The target is an OB domain-containing protein from Thermofilum sp.

Target sequence: MSVDVGRVHVRLLPREFEKIAVVDRGAVVDFELEIGPLTLKLRRVRVAGALTGVERRGSMVEALLSDGVSSARVRAWNQAADALLGLKQGEFVEVLGNLRVYRGELYVAASVVRRIGSEGFNAYVKLLERDRRVLSALHARKEESGPQPVPTR

Starting binder: NLEELKKEFEKLLKSANPKYASLVEKFIKLLKEGAKPEEYVKVLEEYEKELGKPNDFADLVKIAFPMAENPEEFFDFLVVFGKEFLQ

A model of the two together, with the target as the first chain:
């Protein structure tokens, strides 16, 4: 079941980024993530992890956020770049932004960068798990009522 | 069942945490007007602008809208969310 969730900053873990399919549809690029029976069409994301690997590339700053299993690539300009440069290696950070691909590299174009600490990361994981339970529950309810519309009278 | 789900949602709105009072007022108005699901999503977007930040209940409703194939499914999802998040 495909669901367009492009209006929402979907919570992800860095380990999930390698599972995002980049689908070239000509004029646009779609980002798809399978979560159980659901295929989410992503545009905006939240991602949290420990800040590792910060590098300035001209006016752009690239950073990695690690969840201990894998890393998500973040790229930032302007104020978001300054925010990344002001953080220490190993600090827990949450980033909000848009998914982008450039030269085959998937990354988050950061619009918001927040220091959250280790307790903030633990809370983030719990919220992500809640999000996934809600998605599963919605899908289960659809299967119970069937795929057909309920008649209105 | 649609009307039963709307009544159940209205009960949840009336017992909601006071921090949602602005949203509750807007949703009760939509229920009285017989508004379509699209209007609920628009009101949530307005609510998020008033807050100046993302809101978890609004985000989940915005996910539920494209999952729902008809108004009855949409309000069933709203009842689920109301029990979980508006209290």
């Amino acid at each position: 079941m495909s669901v367009d969730v492009g209006r929402v900053h979907v919570r992800l873990l860095p380990r999930e980024f390698e599972k995002i399919a980049v689908v070239d549809r000509g004029a646009v690029v779609d980002f798809e993530l399978e979560i159980g029976p659901l295929t989410l069409k992503l545009r905006r994301v939240r991602v949290a992890g420990a800040l590792t690997g910060v590098e300035r590339r001209g006016s752009m700053v690239e950073a990695l956020l690690s969840d201990g299993v894998s890393s998500a690539r973040v790229r930032a300009w302007n104020q978001a770049a300054d925010a990344l440069l002001g953080l220490k290696q190993g600090e827990f950070v949450e980033v909000l932004g848009n998914l982008r691909v450039y030269r085959g590299e998937l990354y988050v174009a950061a619009s918001v960068v927040r220091r959250i600490g280790s307790e903030g990361f633990n809370a983030y994981v719990k919220l992500l798990e809640r999000d996934r339970r809600v998605l599963s529950a919605l899908h289960a309810r659809k299967e119970e009522s069937g795929p057909q519309p309920v008649p209105t009278r | 069942n649609l009307e039963e789900l709307k009544k159940e949602f209205e009960k949840l709105l009336k017992s909601a945490n006071p921090k949602y009072a602005s949203l509750v007022e807007k949703f009760i108005k939509l229920l009285k007007e017989g508004a379509k699901p699209e209007e609920y999503v628009k009101v949530l977007e307005e609510y998020e602008k008033e807050l100046g930040k993302p809101n978890d209940f609004a985000d989940l409703v915005k996910i539920a809208f494209p999952m729902a194939e008809n108004p009855e499914e949409f309000f069933d999802f709203l009842v689920v969310f109301g029990k979980e998040f508006l209290q």

All structures and binding outcomes here are computed predictions, not measurements.

The first variant makes two replacements in the binder's helix 4, D56P and D59L. D56 forms salt bridges with target R11 and R130, while D59 rests against target V8. With both changes, the complex is predicted to form far less readily than with the parent sequence, meaning the best design so far, which at this point is the starting binder. No reliable binding pose emerges. Proline removes the charge that paired with the arginines and may disturb the helix, but its effect can't be separated from that of the leucine. Neither is kept.

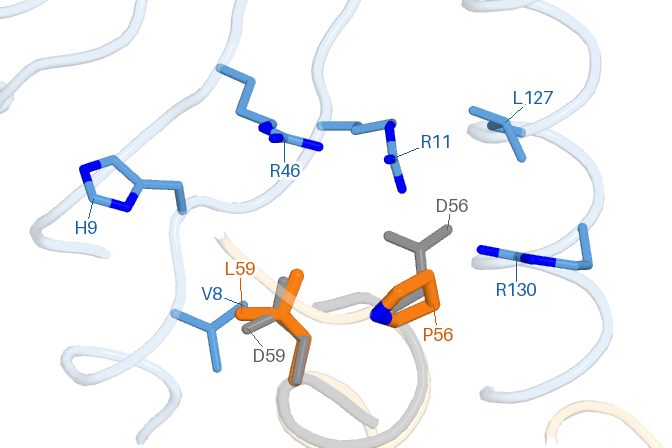
D56P and D59L laid onto the parent's pose near target R11, R130 and V8, with old side chains gray, new ones orange and target residues blue. The close-ups each come from a single predicted structure, whose polar contacts are dashed; the text counts only contacts that most of the models share.

Next is D76E in helix 5, where the aspartate makes a salt bridge with target R141. Predicted affinity declines from the parent sequence, so D76 stays. The variant can't be placed on the target with confidence. Since the charge is unchanged, the extra methylene may put the carboxylate at a less useful distance or add flexibility that has to be paid for on binding.

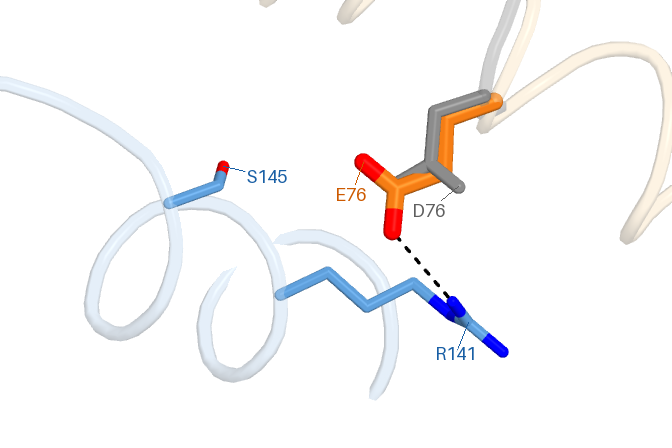
D76E beside target R141 and S145.

M67S changes a helix 4 methionine that touches target M1, V3, L38, L138, H139 and K142, and also makes a backbone hydrogen bond to K142. Against the parent sequence, modelled binding is far worse, and the replacement is dropped. The pose is uncertain, but a plausible reading is that a small polar serine can't fill the largely nonpolar space that a long, flexible methionine occupies.

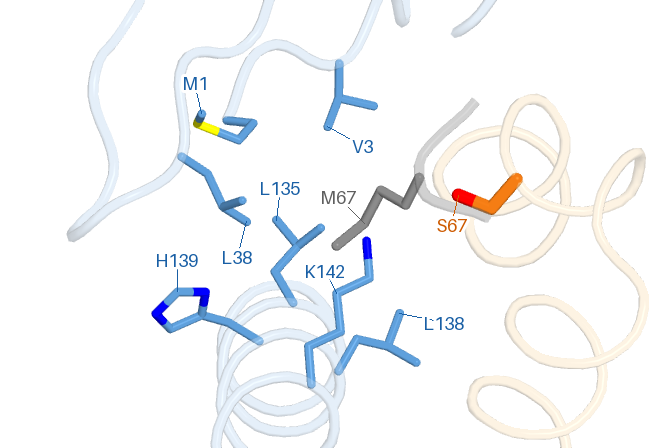
M67S among target M1, V3, L38, L138, H139 and K142.

I63F and A64W together enlarge adjacent side chains on helix 4. I63 sits against target V5 and L135, and A64 only grazes target L138. If the binder takes both, it is expected to associate less readily than the parent sequence, which is retained. There is no dependable model of the new contacts. The aromatic rings may be too bulky for this close approach to the target, though either one could be responsible.

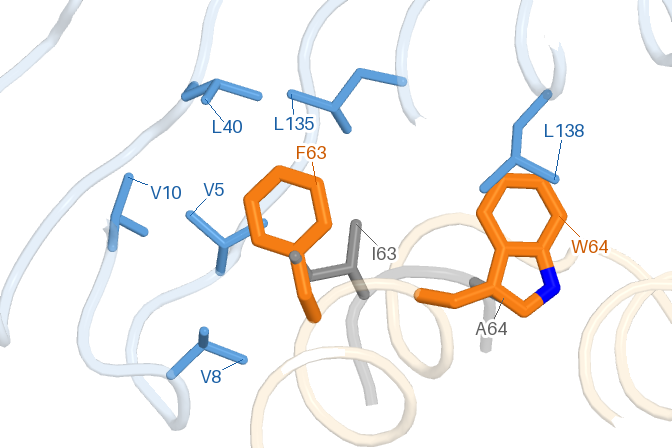
I63F and A64W with target V5, V8, L135 and L138.

A64D changes that alanine alone, again at the edge of target L138. The affinity prediction is a steep decline from the parent sequence, so alanine remains. No convincing docked arrangement is found. Aspartate probably pays to shed water beside a hydrophobic surface and gets little in return. Together with the tryptophan variant, this is consistent with position 64 needing to be small and nonpolar.

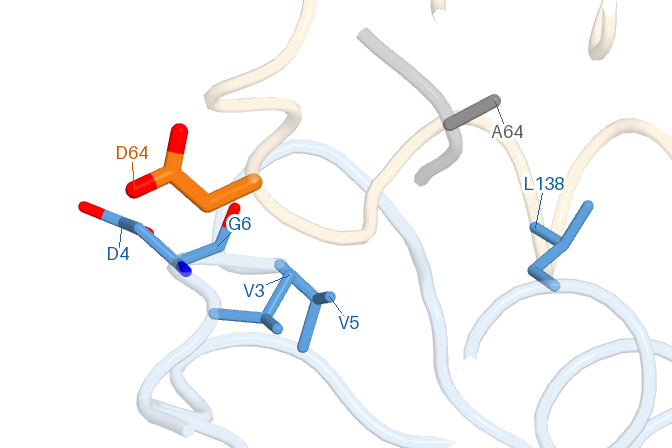
A64D laid onto the parent's pose, near target V3, D4, V5 and L138.

F77W swaps one aromatic for another in helix 5, where the phenylalanine lies against target L138 and K142. Computed binding comes out worse than for the parent sequence, and F77 is kept. The tryptophan's contacts can't be assigned reliably. Its larger ring system may fit poorly between the leucine and the hydrocarbon portion of the lysine.

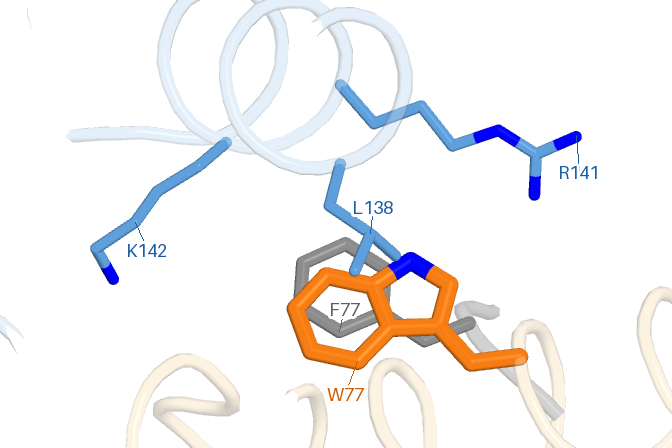
F77W next to target L138, R141 and K142.

E73Y and F81S are combined in the same helix. E73 pairs with target K142 through a salt bridge, and F81 covers target V134 and L138. With these replacements the complex is predicted to form less readily, so the parent sequence stands. The model settles on no trustworthy pose. Losing a charge pair and losing hydrophobic cover are both reasonable explanations, and this variant doesn't distinguish them.

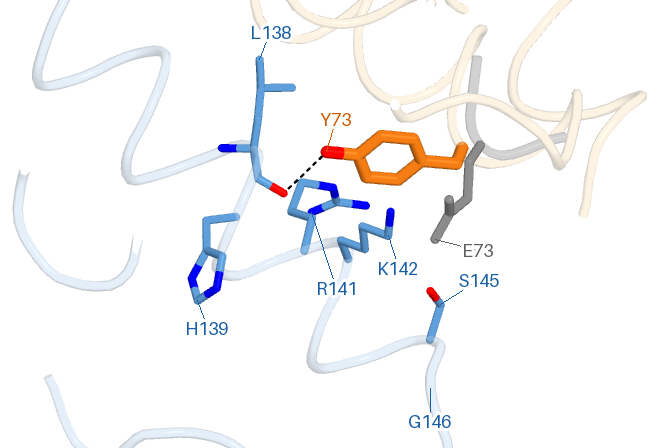
E73Y near target R141, K142 and S145.

Another helix 5 pair is D76W with F77I. In the parent sequence, D76 bridges to target R141, and F77 contacts target L138 and K142. Expected affinity falls, and neither replacement is carried forward. The bound geometry is unresolved. An acid and a flat ring disappear from the same stretch of interface, so either loss could matter.

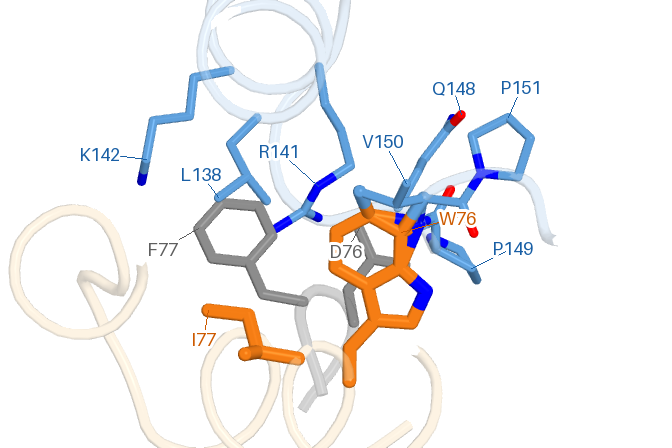
D76W and F77I with target L138, R141, K142 and Q148 through P151.

F77I is then made alone, replacing the ring that meets target L138 and K142 while leaving binder D76 intact. Relative to the parent sequence, predicted binding is far worse, and the variant is set aside. Again there is no credible pose. Isoleucine is hydrophobic, but shorter and branched near the backbone, so this and F77W suggest that the site is selective for shape. The double variant suffers less, hinting that D76W partly compensates, although no contacts are available to show how.

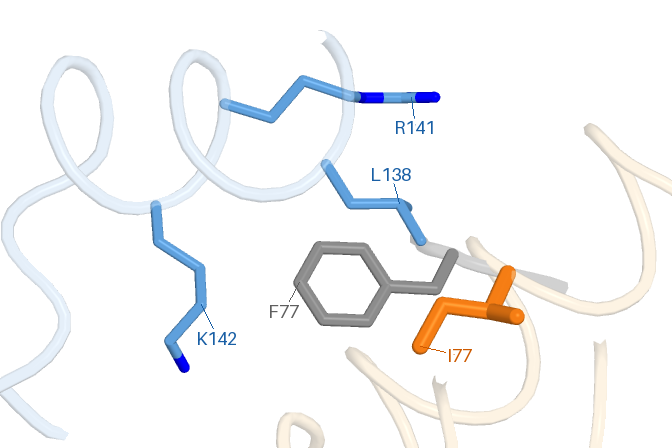
F77I beside target L138, R141 and K142.

V80T exchanges a methyl group for a hydroxyl on helix 5, where the valine leans on target R141. If the binder takes this replacement, the complex is predicted to form far more readily, and V80T becomes part of the parent sequence. T80 still leans on R141. Elsewhere, binder F81 gains contact with target A137, and binder K62 reaches target R7 while coming near the like charge of target R44. Binder L60 loses contact with target V134, as does binder M67 with target L38. A polar group of nearly the same shape may suit the arginine better, but these contacts don't fully explain the size of the gain.

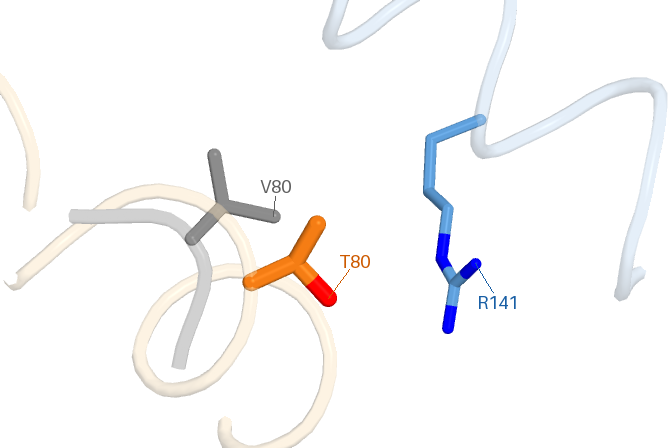
V80T against target R141.

On this new background, E84R reverses the charge of a helix 5 glutamate that touches target R130. Modelled affinity declines from the parent sequence, so E84 stays. R84 has no consistent partner, and the binder shifts on the target. Binder E45 and D59 gain salt bridges to target R44 and R11, respectively, and binder L60 meets target R130. Meanwhile, binder D56 loses its bridge to target R11, and binder P54 and D59 leave target L96 and V8. Repulsion from the arginine-rich target helix is a likely cause.

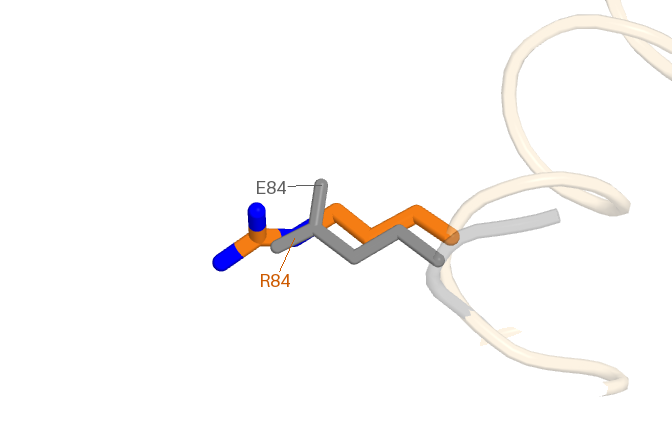
E84R with the old binder laid onto the new pose, and no target residue close enough to draw.

E69D and E84V alter two acidic positions. E69, in the loop between binder helices 4 and 5, forms a salt bridge with target K142, and E84 lies against target R130. The computed result is far worse binding than the parent sequence, and both are discarded. The new contacts are too uncertain to read. Aspartate may lack the reach of glutamate, while valine removes a charge near the arginine and is less comfortable in a helix. The blame can't be divided between them.

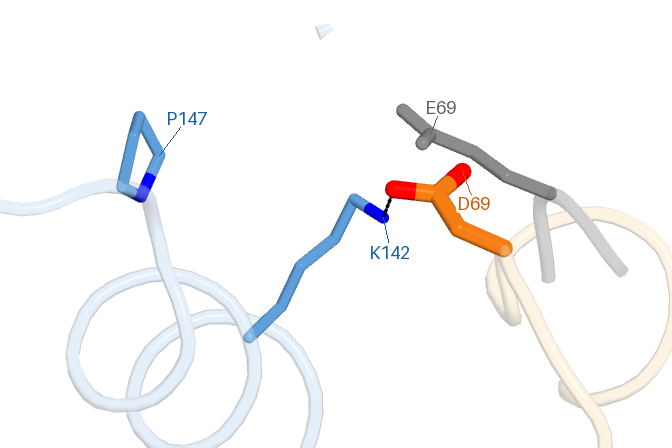
E69D near target K142 and P147.

E69K and E73Q replace the binder glutamates that form salt bridges with target K142. With both in place, the complex is expected to form more readily, and they join V80T in the parent sequence. K69 now rests alongside K142, Q73 hydrogen bonds to target S145, and binder I63 loses contact with target L135. Exposed salt bridges can contribute little once the cost of displacing water is counted, so packing and a neutral hydrogen bond may be a favorable trade. Neither replacement is isolated, so the credit belongs to the pair.

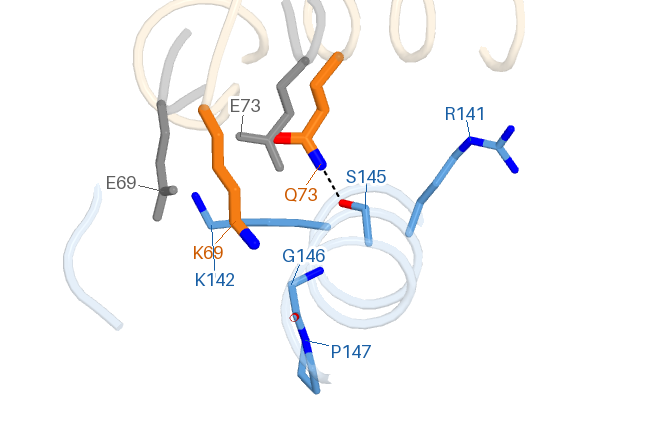
E69K and E73Q with target R141, K142 and S145.

D76E and T80S both change partners of target R141. In the current parent sequence, both residues lie against that arginine, with D76 providing a salt bridge and T80 a hydrogen bond. Predicted affinity drops, and the pair is not kept. E76 retains the salt bridge and S80 the hydrogen bond, but neither keeps the close packing, and binder F77 loses contact with target K142. This suggests that a snug fit around R141 matters alongside the polar bonds. D76E was also unfavorable alone on the starting binder, so the serine's share is unclear.

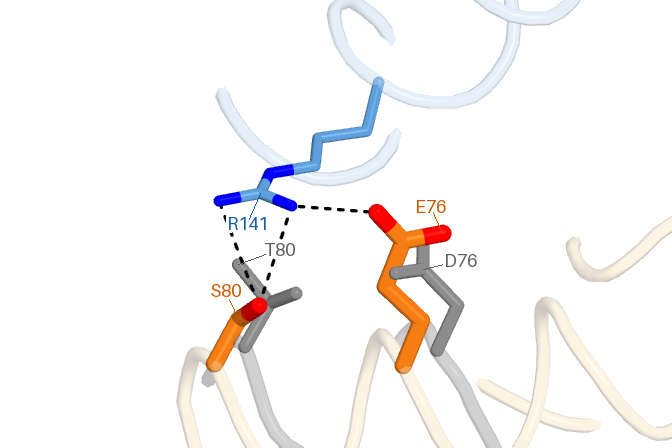
D76E and T80S around target R141.

F77S removes the binder ring that now sits against target L138, R141 and K142. Compared with the parent sequence, modelled binding is worse, so phenylalanine remains. S77 only brushes L138. Binder M67 gains contact with target L38 but loses its backbone hydrogen bond to target K142, and binder F81 picks up target V134. Serine probably leaves a gap that these adjustments can't make up for, in keeping with the shape preference suggested by tryptophan and isoleucine.

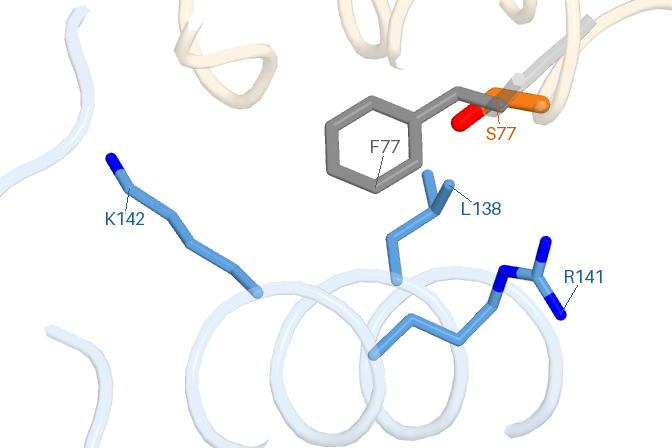
F77S with target L138, R141 and K142.

F85W enlarges a helix 5 aromatic that contacts target R130 and V134. With tryptophan here, the complex is predicted to form far less readily, and the parent sequence is retained. W85 touches the same target residues, while the distant hydrogen bond from binder Q73 to target S145 disappears. The larger ring might nudge the helix, but the contacts alone don't account for so large a loss.

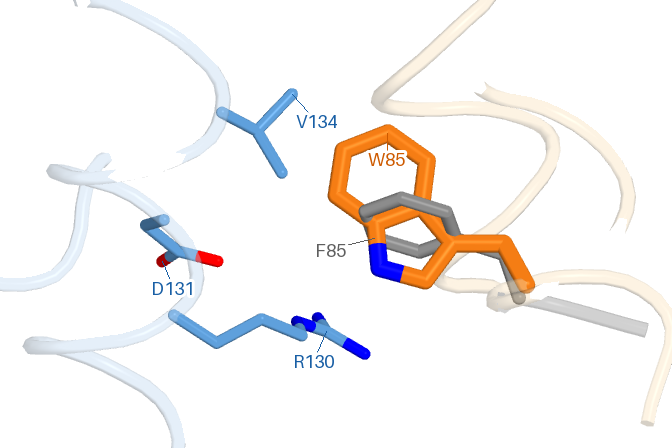
F85W beside target R130, D131 and V134.

The best design overall carries E69K, Q73 in place of glutamate, and V80T. It has a confidently modelled interface and is predicted to bind far better than the starting binder.

Final binder: NLEELKKEFEKLLKSANPKYASLVEKFIKLLKEGAKPEEYVKVLEEYEKELGKPNDFADLVKIAFPMAKNPEQFFDFLVTFGKEFLQ

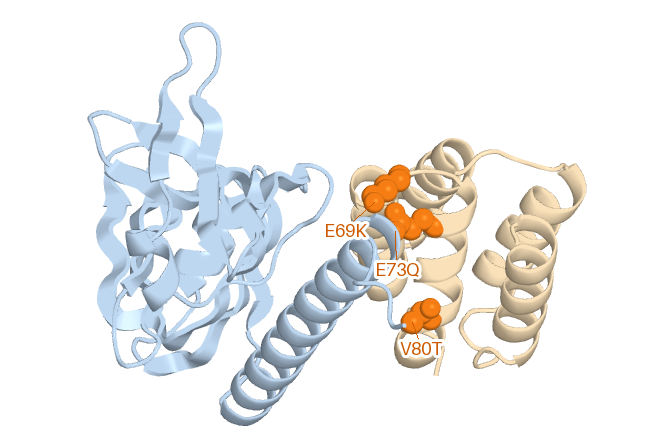
The whole final complex, with the target pale blue, the binder pale orange and the side chains changed by E69K, E73Q and V80T as orange spheres.

For this target, the predictions favor a closely fitted hydrophobic center on binder helices 4 and 5. That means a long nonpolar M67 reaching target M1, V3, L138 and H139, a small uncharged residue at 64, and phenylalanines at 77, 81 and 85 along the target helix from R130 to K142. Single replacements support the choices at 64, 67, 77 and 85, whereas the case for F81 rests on its contacts and a paired change.

Around that center, the predictions favor acids facing the target's arginines: binder D56 at R11 and R130, D76 at R141, and E84 at R130 and R133. Threonine is preferred at binder position 80, where it can both pack against and hydrogen bond to target R141. Near target K142 and S145, the binder's K69 and Q73 together do better than two glutamates, so not every basic residue calls for an acidic partner. The changes to avoid are shrinking M67 to serine, putting an acid at 64, reshaping F77, enlarging F85, lengthening D76 to glutamate and reversing the charge at 84.